Designing an antibody against a bacterial OmpA family protein

Our starting design is an antibody Fv that sits along a helix of the target, a bacterial OmpA family protein, possibly just one domain of it. Every structure and outcome here is computed, with nothing measured at the bench.

Target: MAIKVQGYPGSRVVIDGHTDSVGSKEYNQELSVNRAKAVRDYFLTIENLINFQIEIHGYGESQPIAPNETEEGREKNRRVEIIIVP

Starting design: VH: QVQLVQSGGEVKKPGASVKVSCKASGYNLGDYTVSWVRQAPGQGLEWMGWILADFGFKKYAQKVQGRVSMTIDTHTSTANMELRSLRSDDTAVYYCAKGSSPDQGEIFSDAMGVWGQGTTVTVSS VL: DVVMTQSPLSLPVTLGQPASISCRSSQSLLNPDGINLLSWFQQRPGQSPRRLIYKASTRASGVPDRFSGSGSGTDFTLKISRVEAEDVGVYYCMQALRSPFTFGGGTKVEIK

H: and L: mark the heavy and light chains, each numbered sequentially; unprefixed residues are the target's. Heavy-chain loops cover the helix from Leu31 to Ile46, while light-chain loops meet Lys37, Arg40, Leu44 and Thr45. Each round alters the parent sequence, our best design so far, and we keep only improvements.

So if I introduce leucine in place of H:Phe108, does predicted binding go down? Result: no, it holds steady. In CDR-H3, leucine still touches Asp41 and Thr45 but leaves Tyr42, which gains a backbone hydrogen bond with H:Lys58. The ring seems dispensable.

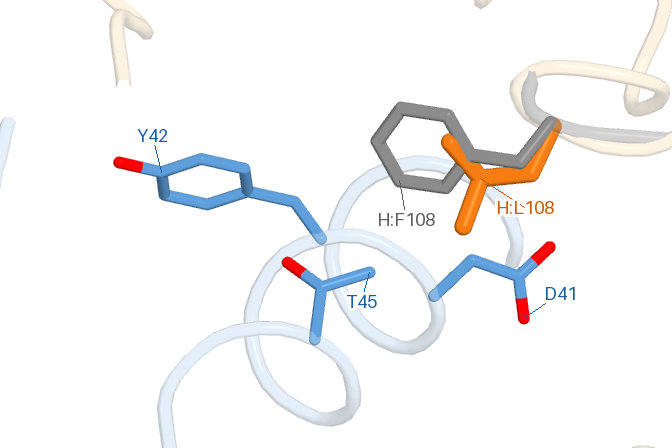
Leucine in place of H:Phe108 near Asp41, Tyr42 and Thr45, with the old side chain gray, the new one orange and target residues blue. Each close-up shows one of several predicted models, with close polar atoms joined by dashes; a bond that most other predictions lack is treated as absent in the text.

Would you expect methionine in place of H:Phe57, valine in place of H:Lys59, leucine in place of H:Gly105 and tyrosine in place of L:Phe101 to help engage the target? Result: no, they should hinder engagement. The parent uses these positions to contact Val39, Tyr42, Thr45 and Ile46. The variant cannot be placed reliably, so we cannot identify a cause.

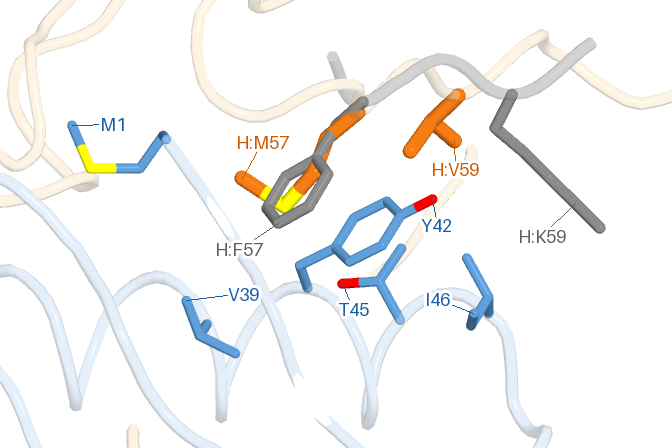
Methionine in place of H:Phe57 and valine in place of H:Lys59, near Val39, Tyr42 and Ile46.

What's the likely effect of tyrosine in place of H:Phe55? Result: likely no real change. This CDR-H2 ring shifts from Val39 to Ala38, and H:Asp103 loses its salt bridge to Arg35. The added hydroxyl appears tolerable.

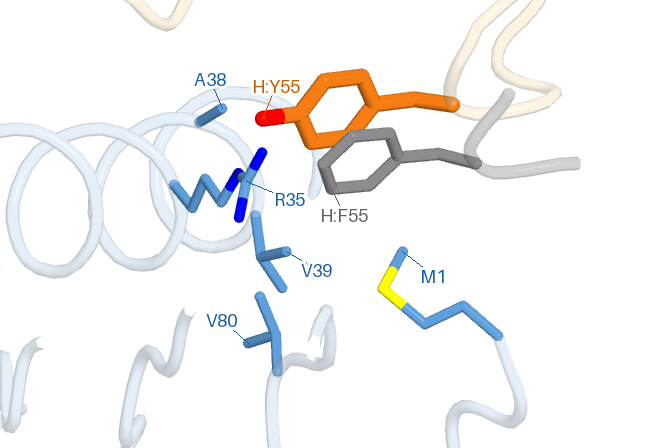
Tyrosine in place of H:Phe55, near Arg35, Ala38 and Val39.

If I introduce serine in place of H:Asp54, does predicted binding go down? Result: no, it goes up, and serine joins the parent sequence. Neither residue makes steady target contact, although L:Arg98 now reaches Ile50. The benefit may be indirect, perhaps through the shape or charge of CDR-H2.

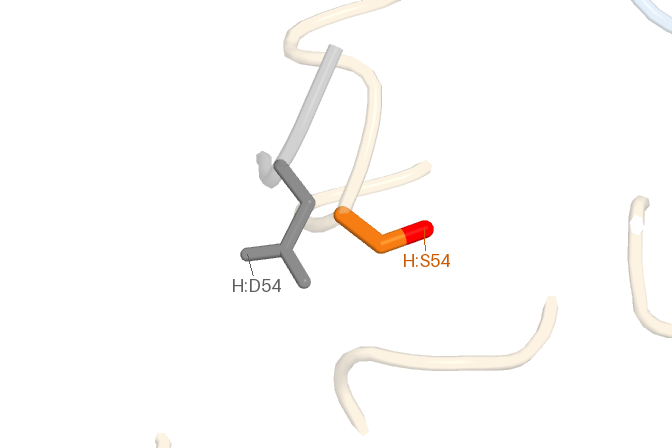
Serine in place of H:Asp54, with no target residue close enough to draw.

Would you expect arginine in place of L:Ser99 to help? Result: no, it should hinder engagement. Arginine still lies against Thr45, but the hydrogen bond between their backbones disappears. The longer side chain may push CDR-L3 out of position.

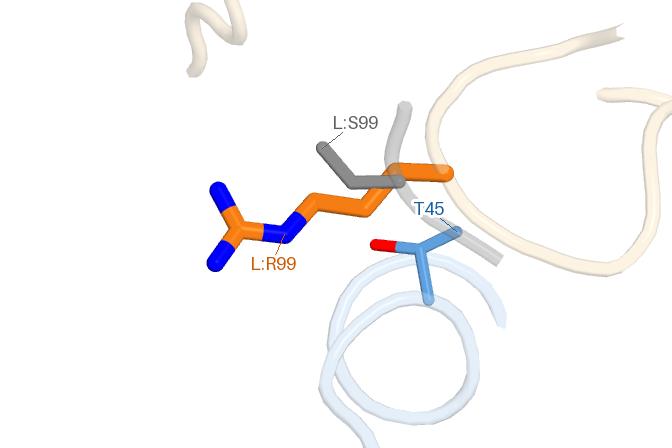
Arginine in place of L:Ser99, beside Thr45.

What's the likely effect of asparagine in place of H:Asp103? Result: likely no real change. This CDR-H3 position keeps its packing against Leu31 and backbone hydrogen bond to Asn34, while the Arg35 salt bridge becomes a hydrogen bond. A neutral polar group of similar shape apparently suffices.

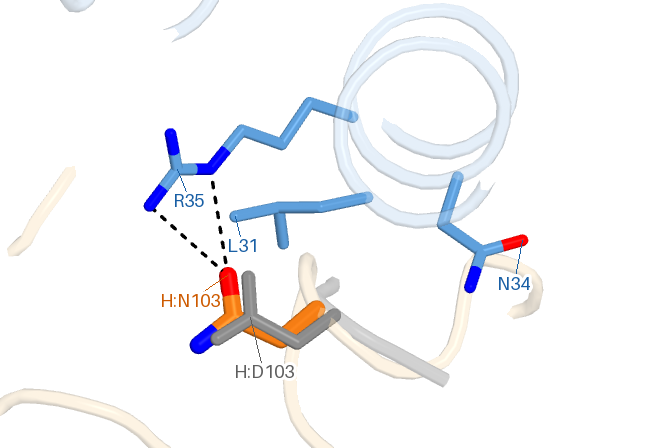
Asparagine in place of H:Asp103, near Leu31, Asn34 and Arg35.

With asparagine in place of H:Pro102 and glutamate in place of L:Arg98, does predicted binding go down? Result: yes, it drops sharply. Proline's packing against Ala38 fades, and glutamate loses both arginine's hydrogen bond to the Leu44 backbone and its Ile50 contact. Glutamate cannot normally donate such a bond, but either change could be responsible.

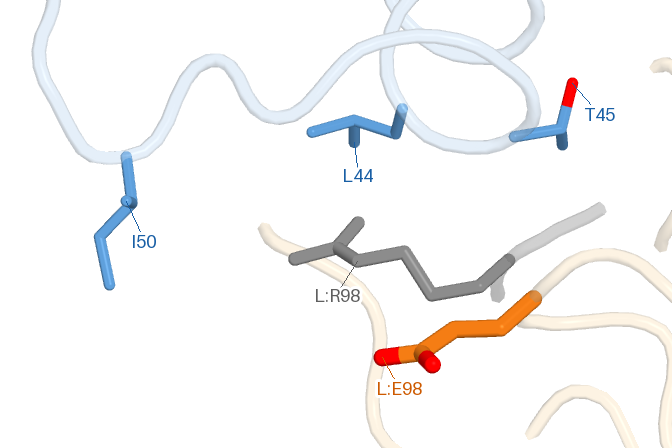
Glutamate in place of L:Arg98, near Leu44, Thr45 and Ile50.

Would you expect asparagine in place of L:Thr58 to help? Result: no, predicted engagement seems unaffected. This CDR-L2 position has no steady target contact before or after.

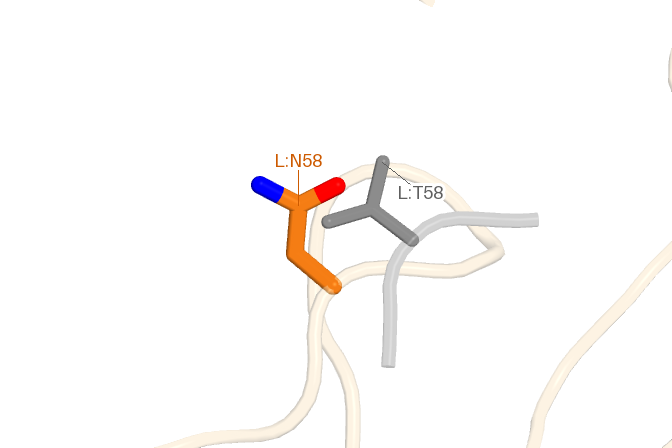
Asparagine in place of L:Thr58, with no target residue within drawing range.

What's the likely effect of isoleucine in place of H:Asp103? Result: likely a loss in binding. The backbone bond to Asn34 survives, but the Leu31 and Arg35 contacts go. Unlike aspartate or asparagine, isoleucine offers arginine no polar partner, which plausibly explains the difference.

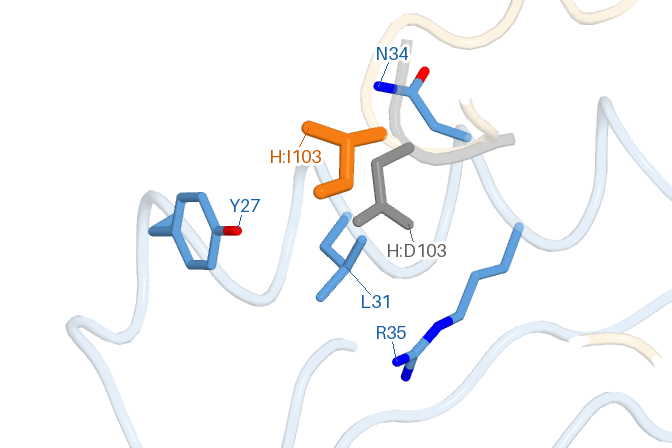
Isoleucine in place of H:Asp103, near Leu31, Asn34 and Arg35.

If I introduce glycine in place of H:Asp103 and lysine in place of H:Gly105, does predicted binding go down? Result: yes, it drops. Glycine keeps only the Asn34 backbone bond, echoing isoleucine. Lysine makes no steady contact where H:Gly105 brushed Asn34, Lys37 and Asp41, so it may contribute too.

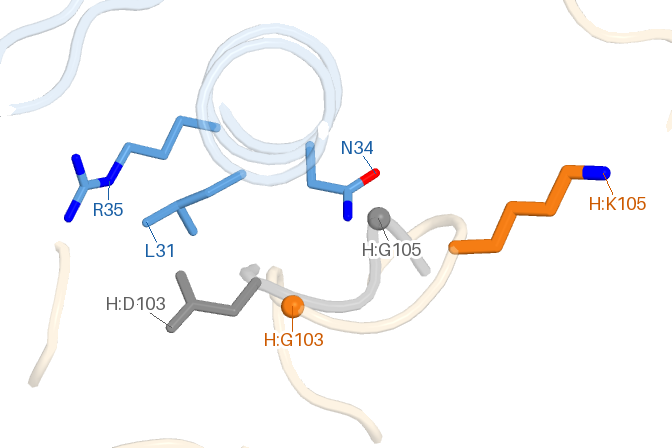
Glycine in place of H:Asp103 and lysine in place of H:Gly105, with Leu31, Asn34 and Arg35.

Would you expect tyrosine in place of H:Phe57 to help? Result: no, it should hinder engagement. This CDR-H2 ring keeps Tyr42 but loses Val39. Elsewhere, H:Phe108 gains contact with Tyr42 and L:Arg98 leaves Ile50. A hydroxyl may sit poorly in this hydrophobic patch.

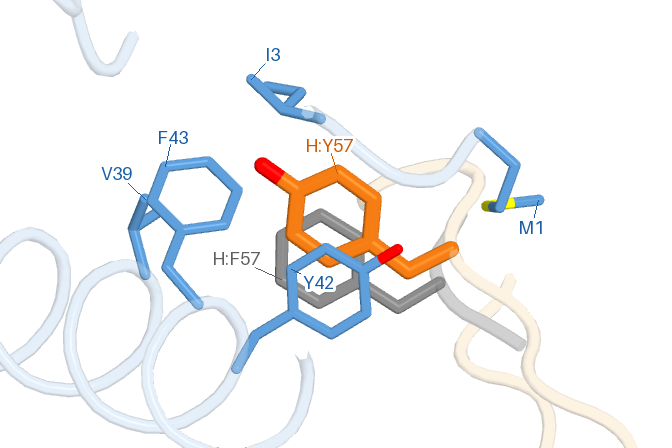
Tyrosine in place of H:Phe57, near Ile3, Val39 and Tyr42.

What's the likely effect of glycine in place of both H:Ala111 and L:Ala96, histidine in place of L:Asn31 and valine in place of L:Pro32? Result: likely a gain in binding, and all four enter the parent sequence.

In CDR-L1, histidine hydrogen-bonds to Asp41, which asparagine only grazed, and valine preserves proline's packing against Arg40 and Leu44. Neither glycine makes steady contact. H:Phe108 trades Thr45 for Ala38 and Tyr42, H:Ile107 leaves Ala38, and H:Lys58 gains a backbone bond to Tyr42. Histidine is an appealing explanation, but the credit belongs to the group.

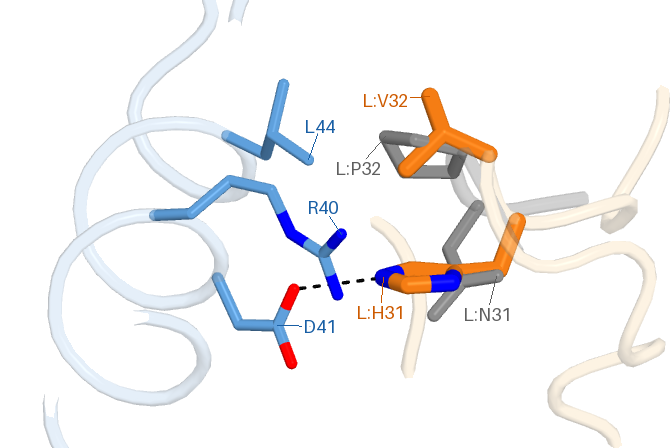
Histidine in place of L:Asn31 and valine in place of L:Pro32, near Arg40, Asp41 and Leu44.

With asparagine in place of H:Pro102 and serine in place of H:Asp103, does predicted binding go down? Result: yes, it drops. Their packing against Ala38 and Leu31 fades, and the Arg35 salt bridge goes. H:Lys58 and H:Phe108 also lose Tyr42. New backbone bonds from CDR-H3 to Asn34, Arg40 and Asp41 apparently cannot compensate.

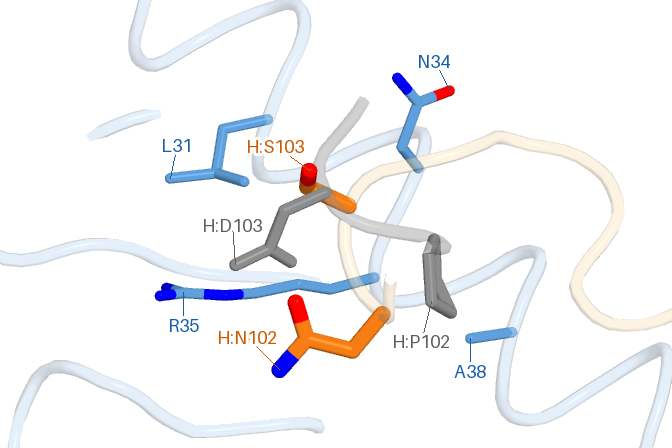
Asparagine in place of H:Pro102 and serine in place of H:Asp103, near Leu31, Arg35 and Ala38.

Would you expect tyrosine in place of H:Phe57, together with serine in place of L:Arg98, to help? Result: no, they should hinder engagement. Tyrosine again loses Val39, this time touching Met1. Serine hydrogen-bonds to Asn48, where arginine only skimmed Leu44, Thr45 and Ile50. Other contacts reshuffle, with gains at Ile46 and loss of the H:Lys58 bond to Tyr42. The outcome matches tyrosine alone, leaving serine's role unclear.

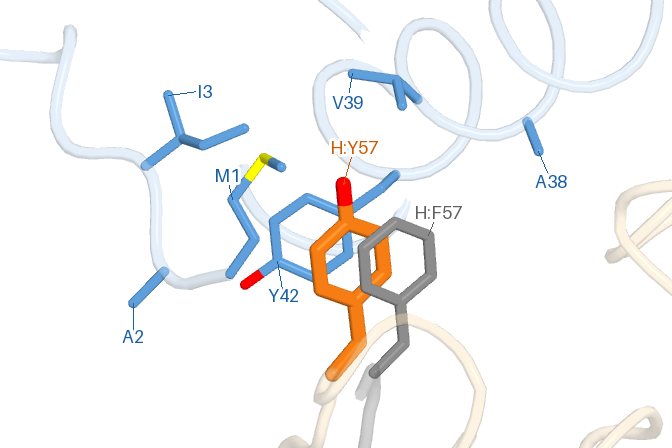
Tyrosine in place of H:Phe57, near Met1, Val39 and Tyr42.

What's the likely effect of leucine in place of H:Phe55 and aspartate in place of L:Phe101? Result: likely a large loss in binding. Leucine gives up the ring's contacts with Arg35, Ala38 and Val39 and merely grazes Met1. In CDR-L3, aspartate loses a light touch on Thr45. The H:Lys58 bond to Tyr42 also goes. Removing either ring could matter.

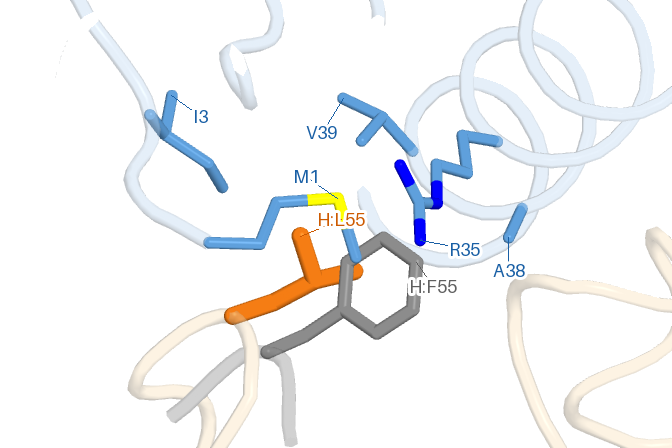
Leucine in place of H:Phe55, near Met1, Arg35, Ala38 and Val39.

If I introduce methionine in place of H:Ile107 and leucine in place of H:Phe108, does predicted binding go down? Result: no, it goes up, and both join the parent sequence. Methionine, like isoleucine, only brushes Asp41. Leucine keeps Asp41 and Tyr42 but leaves Ala38, which H:Phe57 now reaches. Leucine alone was neutral in an earlier parent, so the gain may reflect methionine, the pairing or the changed background; the contacts don't settle it.

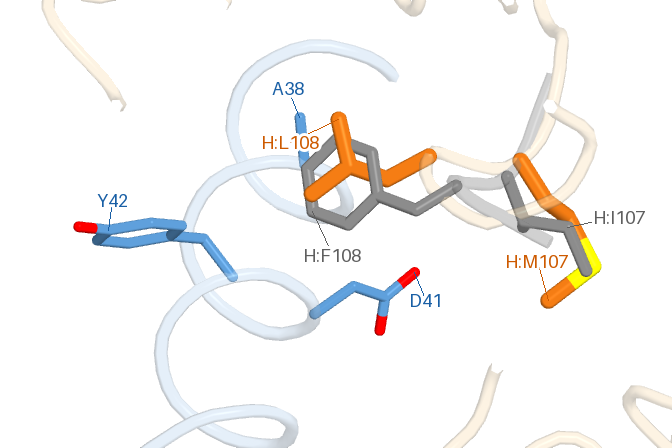
Methionine in place of H:Ile107 and leucine in place of H:Phe108, near Ala38, Asp41 and Tyr42.

Would you expect isoleucine in place of H:Phe55 and asparagine in place of L:Phe101 to help? Result: no, they should greatly hinder engagement. Isoleucine keeps Met1 but loses Arg35, Ala38 and Val39, and asparagine loses Thr45. Since tyrosine was tolerated at H:55, a broad ring may be needed to reach the helix, though both aliphatic replacements came with a change at L:101.

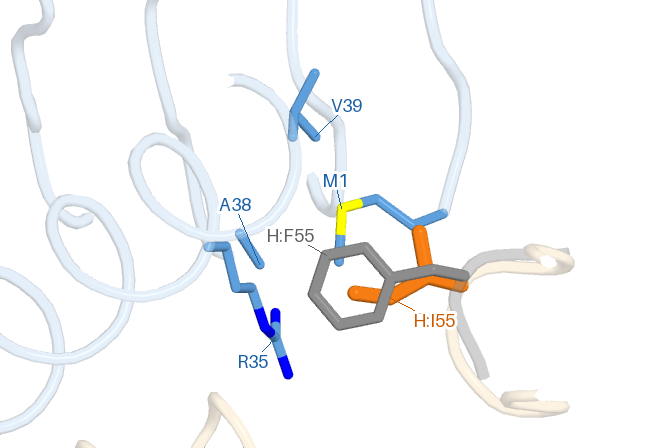
Isoleucine in place of H:Phe55, near Met1, Arg35, Ala38 and Val39.

The best design carries H:Ser54, H:Met107, H:Leu108, H:Gly111, L:His31, L:Val32 and L:Gly96. Its predicted binding is far better than the start's, and its interface is modelled with confidence.

Final design: VH: QVQLVQSGGEVKKPGASVKVSCKASGYNLGDYTVSWVRQAPGQGLEWMGWILASFGFKKYAQKVQGRVSMTIDTHTSTANMELRSLRSDDTAVYYCAKGSSPDQGEMLSDGMGVWGQGTTVTVSS VL: DVVMTQSPLSLPVTLGQPASISCRSSQSLLHVDGINLLSWFQQRPGQSPRRLIYKASTRASGVPDRFSGSGSGTDFTLKISRVEAEDVGVYYCMQGLRSPFTFGGGTKVEIK

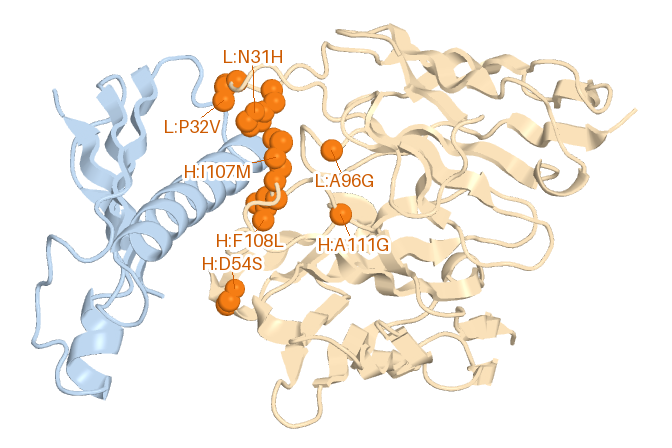
The whole final complex, with the target pale blue, the binder pale orange and side chains that differ from the start as orange spheres.

So what does this target want? The predictions favor hydrophobic cover over Ala38, Val39 and Tyr42: a ring at H:55 and phenylalanine at H:57, supported by H:Trp50, H:Pro102 and leucine or phenylalanine at H:108. Toward Leu31 and Arg35, they favor aspartate or asparagine at H:103, and away from direct contact, serine over aspartate at H:54.

On the light chain, the favored design pairs L:His31 with Asp41 and L:Asp33 with Arg40, and rests L:Val32 against Arg40 and Leu44. L:Arg98 and L:Ser99 bond to the backbone at Leu44 and Thr45, with L:Phe101 against Thr45.

The predictions argue against tyrosine at H:57, arginine at L:99 and residues at H:103 that abandon Arg35. They also disfavor two pairings whose parts remain unseparated: an aliphatic H:55 with a small polar or acidic L:101, and asparagine at H:102 with glutamate at L:98.